# Varying a minibinder against a hemerythrin-like domain

The target is a hemerythrin-like domain-containing protein from Micromonosporaceae.

Target sequence: MAATPQYGVDYLDNIQQLERYAASDTREWRFSSGEEVWRSRLRQSVYALRDAFYAHVATTEGPTGLYRELCEAAPRLERRVGKLRRDSARLASAINLLLIRSEHARPEWVRRWSAELVAEMSRHREMGTELLYQAYVQDLGGET

Starting binder sequence: MNFNIILAAFKAFKELVKEKGYSKSQLKELAKKFTKYVKSLAEDDDDDSSSNNFFLKMFLESIKDLAEEAAK

Structure prediction before any mutation:
């Protein structure tokens, strides 16, 4: 059976890296300046996630992107695509708010909202995977 | 669906509370006005507790935290 296309693979590694920093044991960061090192590396992973997610948005939402092709071929998917577009805009804003706040916010706040962002981005990938499944099985994959 | 506007408003609020001369009560009132403004911009779609409320919760908490820090 041929592999089913997957949604959001291009930023999956970045989600996983942020998740690891958000969950990391403070014992790993107890040396002098450990909080500053942890904060710097967490913020680097969030910048990388932002860049990967922006590239993903450009390829899915762009004028020759995935969503345009799916909606032209299967107009009934427009509602699902609309939800994904709005969710993408919300996630992009949340990434930027995390970058702004993570510079000086308490580590507990940064850990909490990094973990929440990871969960929300995972849900976004699930929504996108479901879109592809609906398009492949019901509208674009044909009858079996 | 004005998330970019909401983020820009947060950045403006952050710069505003850095200015000297605001009393504790003035900072609370500014935070209330920003909260009300942001809530008026948020339009609910059919969602669970994580979809639309996630960013709003993060944002409102951030406004509150900045106002409290500035009031010290």
């Amino acid at each position: 059976m041929a592999a089913t296309p997957q949604y959001g693979v291009d930023y999956l590694d970045n989600i996983q890296q942020l998740e690891r920093y958000a969950a990391s044991d403070t014992r790993e960061w107890r040396f002098s300046s450990g909080e500053e090192v942890w904060r710097s590396r967490l913020r680097q992973s969030v910048y990388a996630l932002r860049d990967a997610f922006y590239a993903h948005v450009a390829t899915t939402e762009g004028p020759t992107g995935l969503y345009r092709e799916l909606c032209e071929a299967a107009p009934r998917l427009e509602r699902r695509v609309g939800k994904l577009r709005r969710d993408s805009a919300r996630l992009a804003s949340a990434i930027n708010l995390l970058l702004i706040r993570s510079e000086h916010a308490r580590p507990e706040w940064v850990r909490r909202w990094s973990a929440e962002l990871v969960a929300e981005m995972s849900r976004h990938r699930e929504m996108g995977t479901e879109l592809l499944y609906q398009a492949y099985v019901q509208d674009l994959g044909g009858e079996t | 669906m004005n998330f970019n506007i909401i983020l820009a408003a947060f950045k403006a609020f952050k710069e505003l509370v850095k200015e000297k001369g605001y009393s504790k009560s003035q900072l609370k009132e500014l935070a209330k006005k920003f909260t009300k403004y942001v809530k008026s911009l948020a339009e609910d779609d059919d969602d669970d507790s994580s979809s639309n409320n996630f960013f709003l919760k993060m944002f409102l908490e951030s406004i509150k935290d900045l106002a409290e820090e500035a009031a010290k």

All structures and binding effects here are computed, and none has been tested by experiment.

## 1. What happens on mutating binder Asn4 to Thr and Phe54 to Asn?

Predicted binding is much weaker, so the starting sequence remains the working design. Asn4, in binder helix 1, only grazes target Ser93, whereas Phe54, in helix 3, nestles among target Ala94, Trp113, Glu116, Leu117 and Glu120. The variant cannot be placed reliably. Trading that ring for a small polar amide is the likelier cause, though both mutations may contribute.

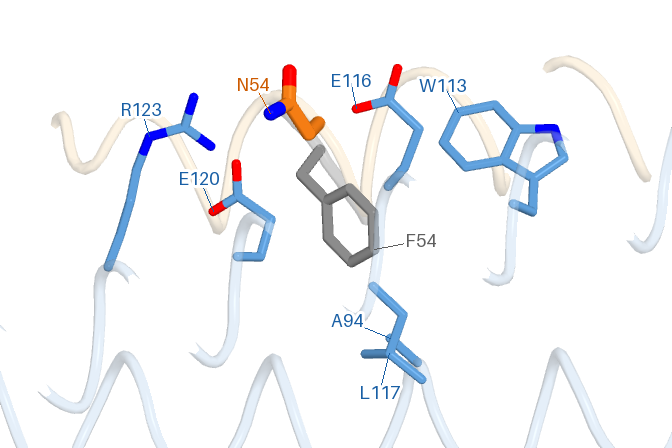
Phe54 to Asn, overlaid on the earlier pose, with the old side chain gray, the new one orange and target residues, including Trp113 and Leu117, blue. Here and below, any dashes link polar atoms that lie close in one sampled model; only those that persist from model to model count as bonds in the text.

## 2. How does the binder fare with Phe3 to Gly and Asn52 to Leu?

Computed binding goes up, and both mutations are carried forward. Phe3 lies against target Ala89 and Arg90, while Gly3 merely brushes target Ser93. In helix 3, Leu52 rests against target Arg90, which Asn52 hardly reaches, plausibly because leucine suits arginine's hydrocarbon stem.

Target Arg90 also trades its contacts with binder Ser51 and Phe55 for a salt bridge to Asp45 and a hydrogen bond to Ser49. Binder Ser51 now bonds to target Asp87. Neither mutation can be credited alone.

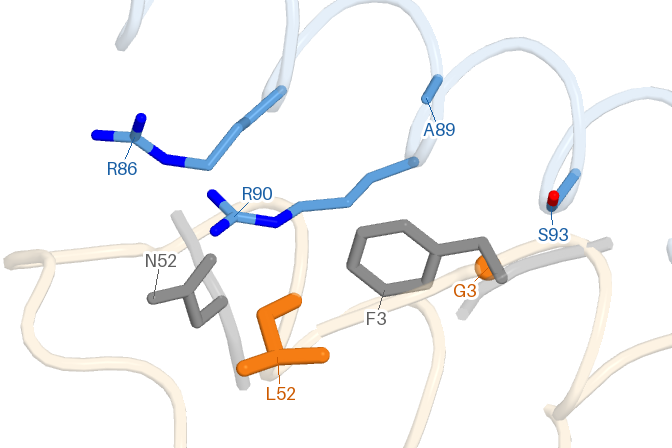
Phe3 to Gly and Asn52 to Leu, with target Arg86, Ala89, Arg90 and Ser93.

## 3. What follows from Leu52 to Val and Phe55 to Asp?

The pair is expected to reduce affinity sharply and is dropped. The shorter Val52 loses hold of target Arg90. Phe55 covers target Ser93, Ala94 and Leu97, but Asp55 lies against Arg90 instead. A carboxylate is probably a poor substitute on that largely nonpolar patch, although the two losses cannot be separated.

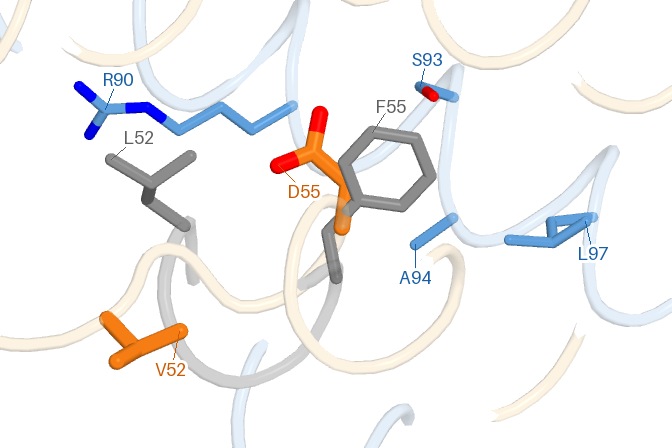
Phe55 to Asp and Leu52 to Val, with target Arg90, Ser93, Ala94 and Leu97.

## 4. What does Leu7 to Asn do?

It is predicted to weaken binding, so Leu7 stays. This helix 1 leucine sits against target Ser93 and Leu97, whereas asparagine makes a hydrogen bond to the Ser93 backbone. The new bond apparently does not repay the lost hydrophobic contact.

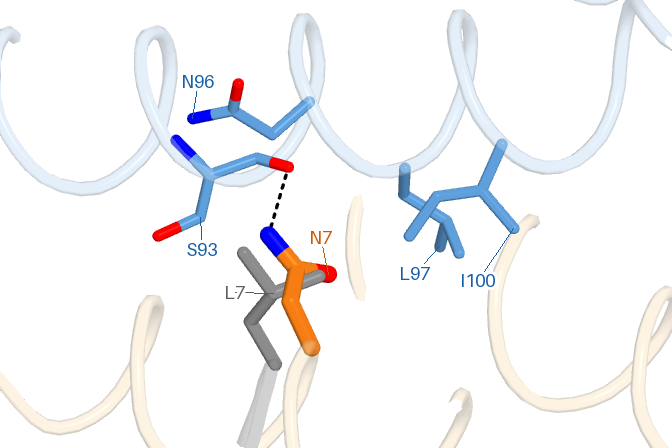
Leu7 to Asn, with target Ser93, Asn96, Leu97 and Ile100.

## 5. How do Ser49 to Glu and Asp65 to Leu affect binding?

Computed binding goes down steeply, and neither is kept. Glu49 loses serine's hydrogen bond to target Arg90. Farther along helix 3, Leu65 meets target Trp109 but gives up aspartate's salt bridge to target Arg101. New contacts elsewhere, with target Lys83 and Arg123, seem insufficient to replace those polar links.

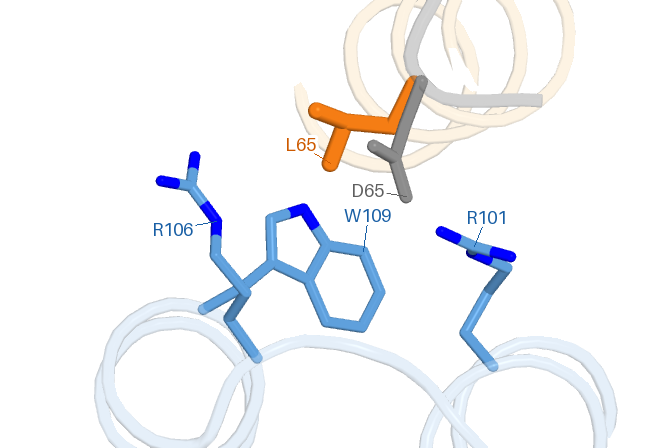
Asp65 to Leu, with target Arg101, Arg106 and Trp109.

## 6. What if Phe54 to Asn comes with Leu66 to Gln?

Predicted binding is far weaker, and the working design stands. Leu66 only skims target Arg101, while Phe54 fills the site around target Trp113 and Leu117. Both variants carrying Asn54 lack a dependable bound structure, which points to the missing ring without isolating it.

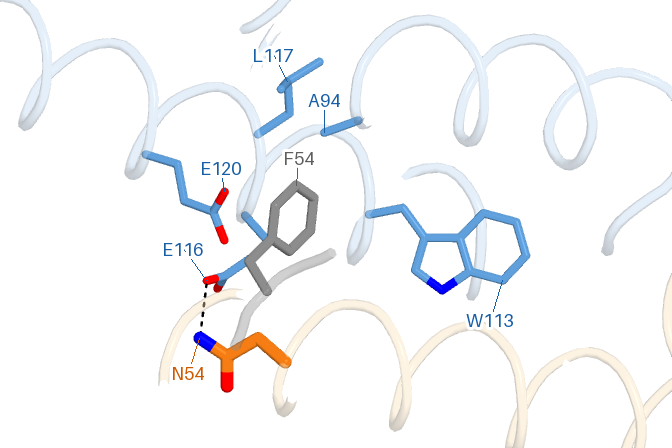
Phe54 to Asn, with target Ala94, Trp113, Glu116, Leu117 and Glu120.

## 7. What is the effect of Phe59 to Ala?

This mutation is expected to enhance affinity and joins the working design. Both side chains make only glancing contact with target Leu97 from helix 3, so the contacts do not explain the gain.

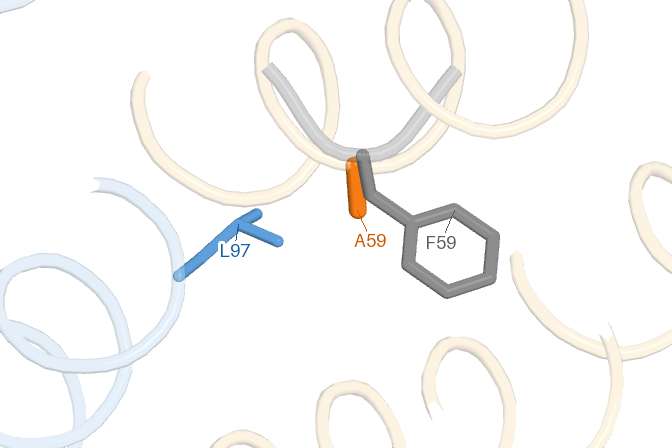
Phe59 to Ala, with target Leu97.

## 8. What comes of Phe10 to Trp and Glu69 to Lys?

Together they are predicted to weaken binding greatly and are set aside. Trp10 meets the same target residues as Phe10: Leu97, Ile100 and Arg101. Glu69 has no lasting contact, but Lys69 brings a positive charge near target Arg101. Binder Lys11 also loses target Ile100, and binder Asp47 its salt bridge to target Arg86. Repulsion, the bulkier ring or both could be responsible.

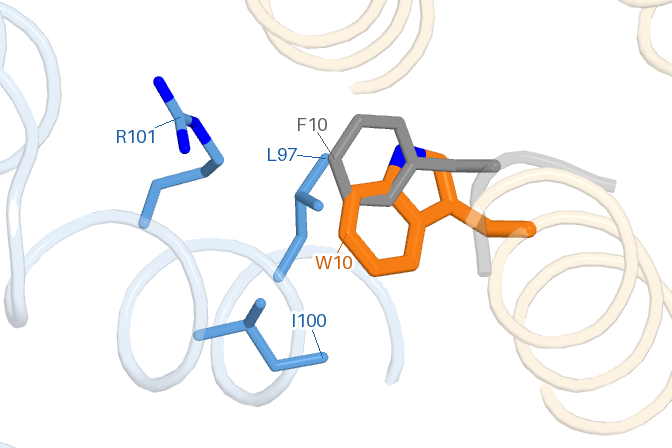
Phe10 to Trp, with target Leu97, Ile100 and Arg101.

## 9. How does a variant with Met58 to Trp and Asp65 to Arg compare?

Its predicted binding is much weaker, and it is discarded. Met58 fits among target Ala94, Leu97, Leu98 and Trp113, and Asp65 pairs with target Arg101. The variant's placement is uncertain, but tryptophan may crowd the methionine site, and Arg65 could repel target Arg101.

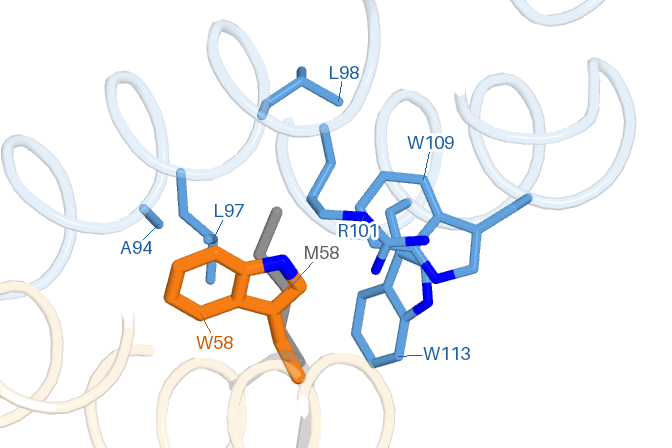
Met58 to Trp, overlaid on the earlier pose, with target Ala94, Leu97, Leu98 and Trp113.

## 10. What happens with Ala59 to Glu and Glu61 to Leu?

Computed binding goes down sharply, so neither is adopted. Leucine cannot reproduce Glu61's salt bridge to target Arg112 or its hydrogen bond to target Trp113. Glu59 would put a charge near the nonpolar target Leu97, which alanine lightly touches. With no trustworthy model of this complex, either explanation is tentative.

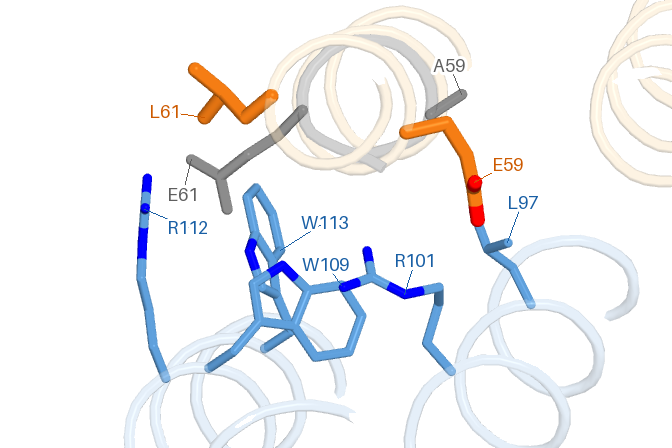
Glu61 to Leu and Ala59 to Glu, overlaid on the earlier pose, with target Leu97, Arg112 and Trp113.

## 11. What do Ser50 to Lys and Met58 to Lys do?

They are expected to reduce affinity greatly and are not retained. Ser50 hydrogen-bonds to target Glu120 and Arg123, and Met58 occupies the hydrophobic site beside target Leu98. No convincing bound arrangement emerges. Burying a charge at position 58 is probably costly, and losing the serine may add to that.

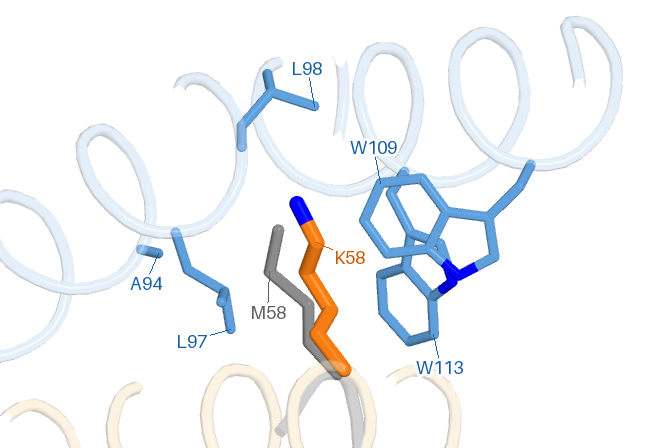
Met58 to Lys, overlaid on the earlier pose, with target Leu97, Leu98 and Trp113.

## 12. How about Ser50 to Ala and Glu61 to Phe?

Predicted binding is about the same, leaving the working design unchanged. Ala50 gives up the hydrogen bonds to target Glu120 and Arg123. Phe61 leans on target Trp113, replacing glutamate's polar links to that residue and target Arg112. Either these bonds contribute little, or the aromatic contact offsets their loss.

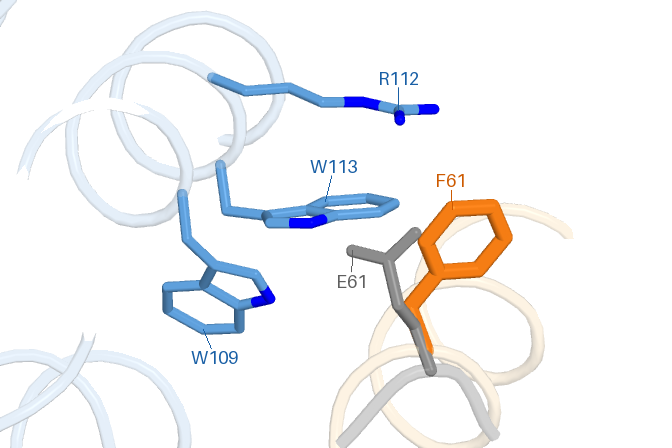
Glu61 to Phe, with target Trp109, Arg112 and Trp113.

## 13. What follows from Lys57 to Met?

Computed binding holds roughly steady, and the mutation is not taken up. Neither side chain consistently reaches the target from helix 3. Elsewhere, a salt bridge forms between binder Asp46 and target Arg90 as one between binder Asp47 and target Arg86 disappears, perhaps an even trade.

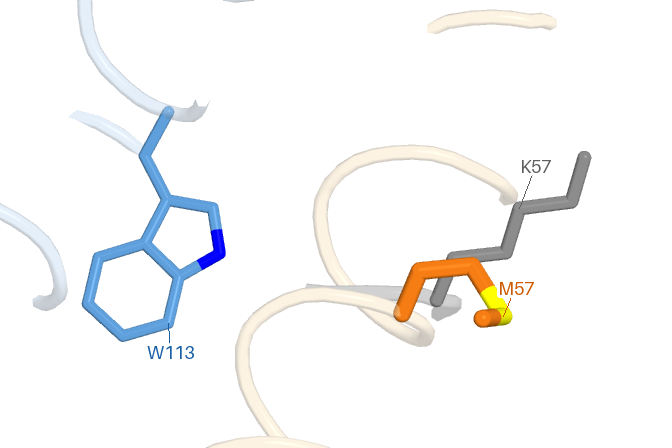
Lys57 to Met, with target Trp113.

## 14. How does Glu69 to Asp compare?

Expected affinity is essentially unchanged, so Glu69 stays. Neither acid holds a target contact from this spot late in helix 3, and shortening the side chain while keeping its charge appears harmless.

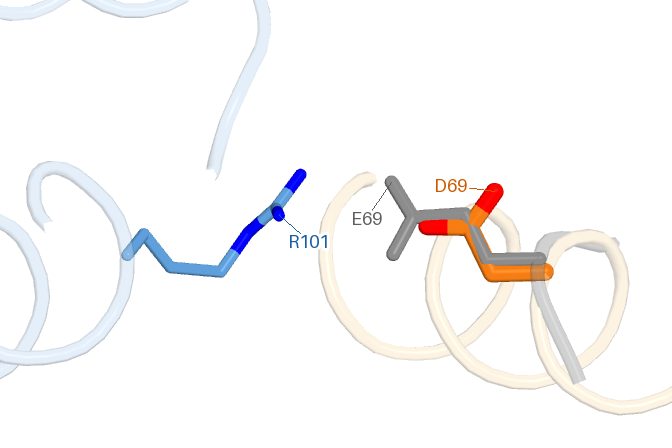
Glu69 to Asp, with target Arg101.

## 15. What results from Ser51 to Pro and Lys57 to Tyr?

Predicted binding is far weaker, and the variant is dropped. Ser51 touches target Arg90 and hydrogen-bonds to target Asp87 and, through its backbone, Glu120. Pro51 keeps none of this, and binder Ser49 and Ser50 lose their hydrogen bonds to the target too. Tyr57 gains only faint contact with target Arg112 and Glu116. Proline, lacking both a hydroxyl and a backbone NH, is the likelier cause.

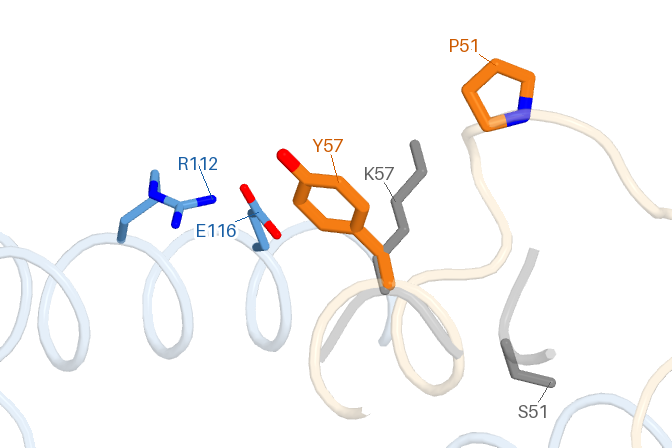
Ser51 to Pro and Lys57 to Tyr, with the earlier binder overlaid on the new pose beside target Arg112 and Glu116.

## 16. What is the effect of Phe54 to Gln and Met58 to Tyr?

The pair is predicted to weaken binding severely and is left behind. Phe54 and Met58, one helical turn apart, share target Ala94 and Trp113. The variant has no reliable docking position. Glutamine may supply too little nonpolar surface, while tyrosine may fit poorly where flexible methionine sits.

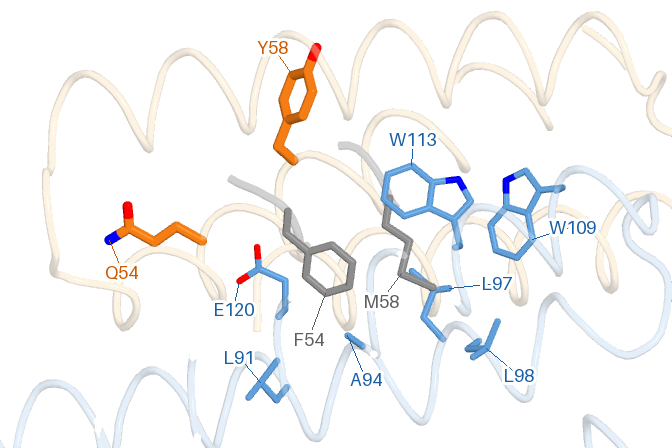
Phe54 to Gln and Met58 to Tyr, overlaid on the earlier pose, with target Ala94, Leu97, Leu98 and Trp113.

## 17. What comes of Met1 to Ser and Lys57 to Gly?

These mutations are predicted to strengthen binding, and both are kept. At the binder's N-terminus, Ser1 just reaches target Ala89, where Met1 has no stable contact. Position 57 has no steady target partner before or after. Such small contact changes leave the gain unexplained.

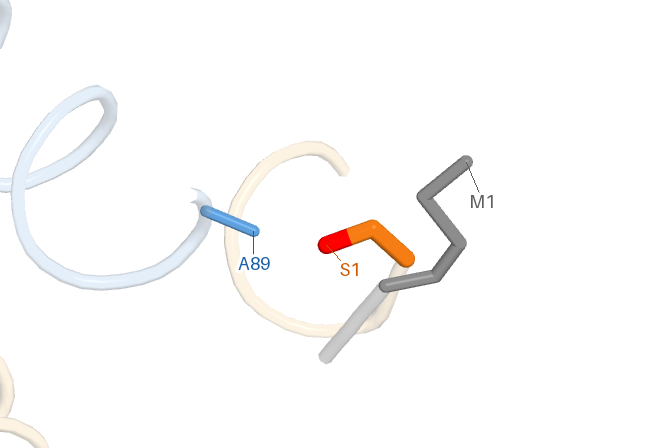
Met1 to Ser, with target Ala89.

## What the predictions favor

Variant 17 is the best design overall, with far stronger predicted binding than the start and a confidently modeled interface. It carries Met1 to Ser, Phe3 to Gly, Asn52 to Leu, Lys57 to Gly and Phe59 to Ala.

Final binder sequence: SNGNIILAAFKAFKELVKEKGYSKSQLKELAKKFTKYVKSLAEDDDDDSSSLNFFLGMALESIKDLAEEAAK

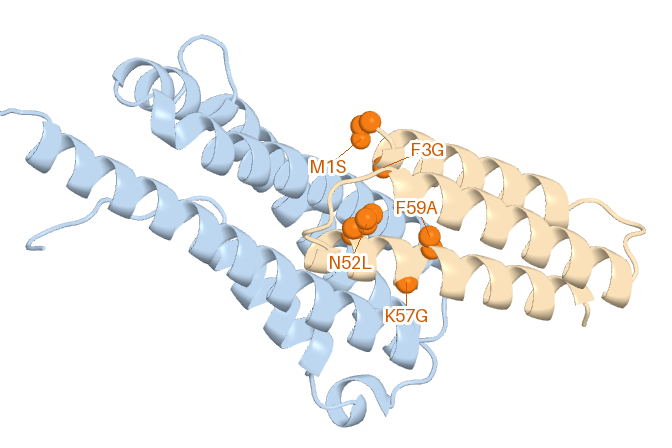
The final complex, with the target pale blue, the binder pale orange and side chains that differ from the start as orange spheres.

The predictions favor a hydrophobic center, with binder Phe54, Phe55 and Met58 covering the surface around target Ala94, Leu97 and Trp113. Binder Leu7 and Phe10 add nonpolar cover on target Leu97, and binder Leu52 on target Arg90.

Around this center, the models favor acidic and small polar side chains. Binder Asp45, Glu61 and Asp65 pair with target Arg90, Arg112 and Arg101, respectively, while binder Ser51 bonds to target Asp87 and Glu120. Binder positions 50 and 61 tolerate alanine and phenylalanine together, and small residues suit 57 and 59.

Mostly on the evidence of paired mutations, the predictions argue against polar or charged replacements at binder positions 7, 54, 55 and 58, larger rings at 10 and 58, proline at 51, and positive charge near target Arg101.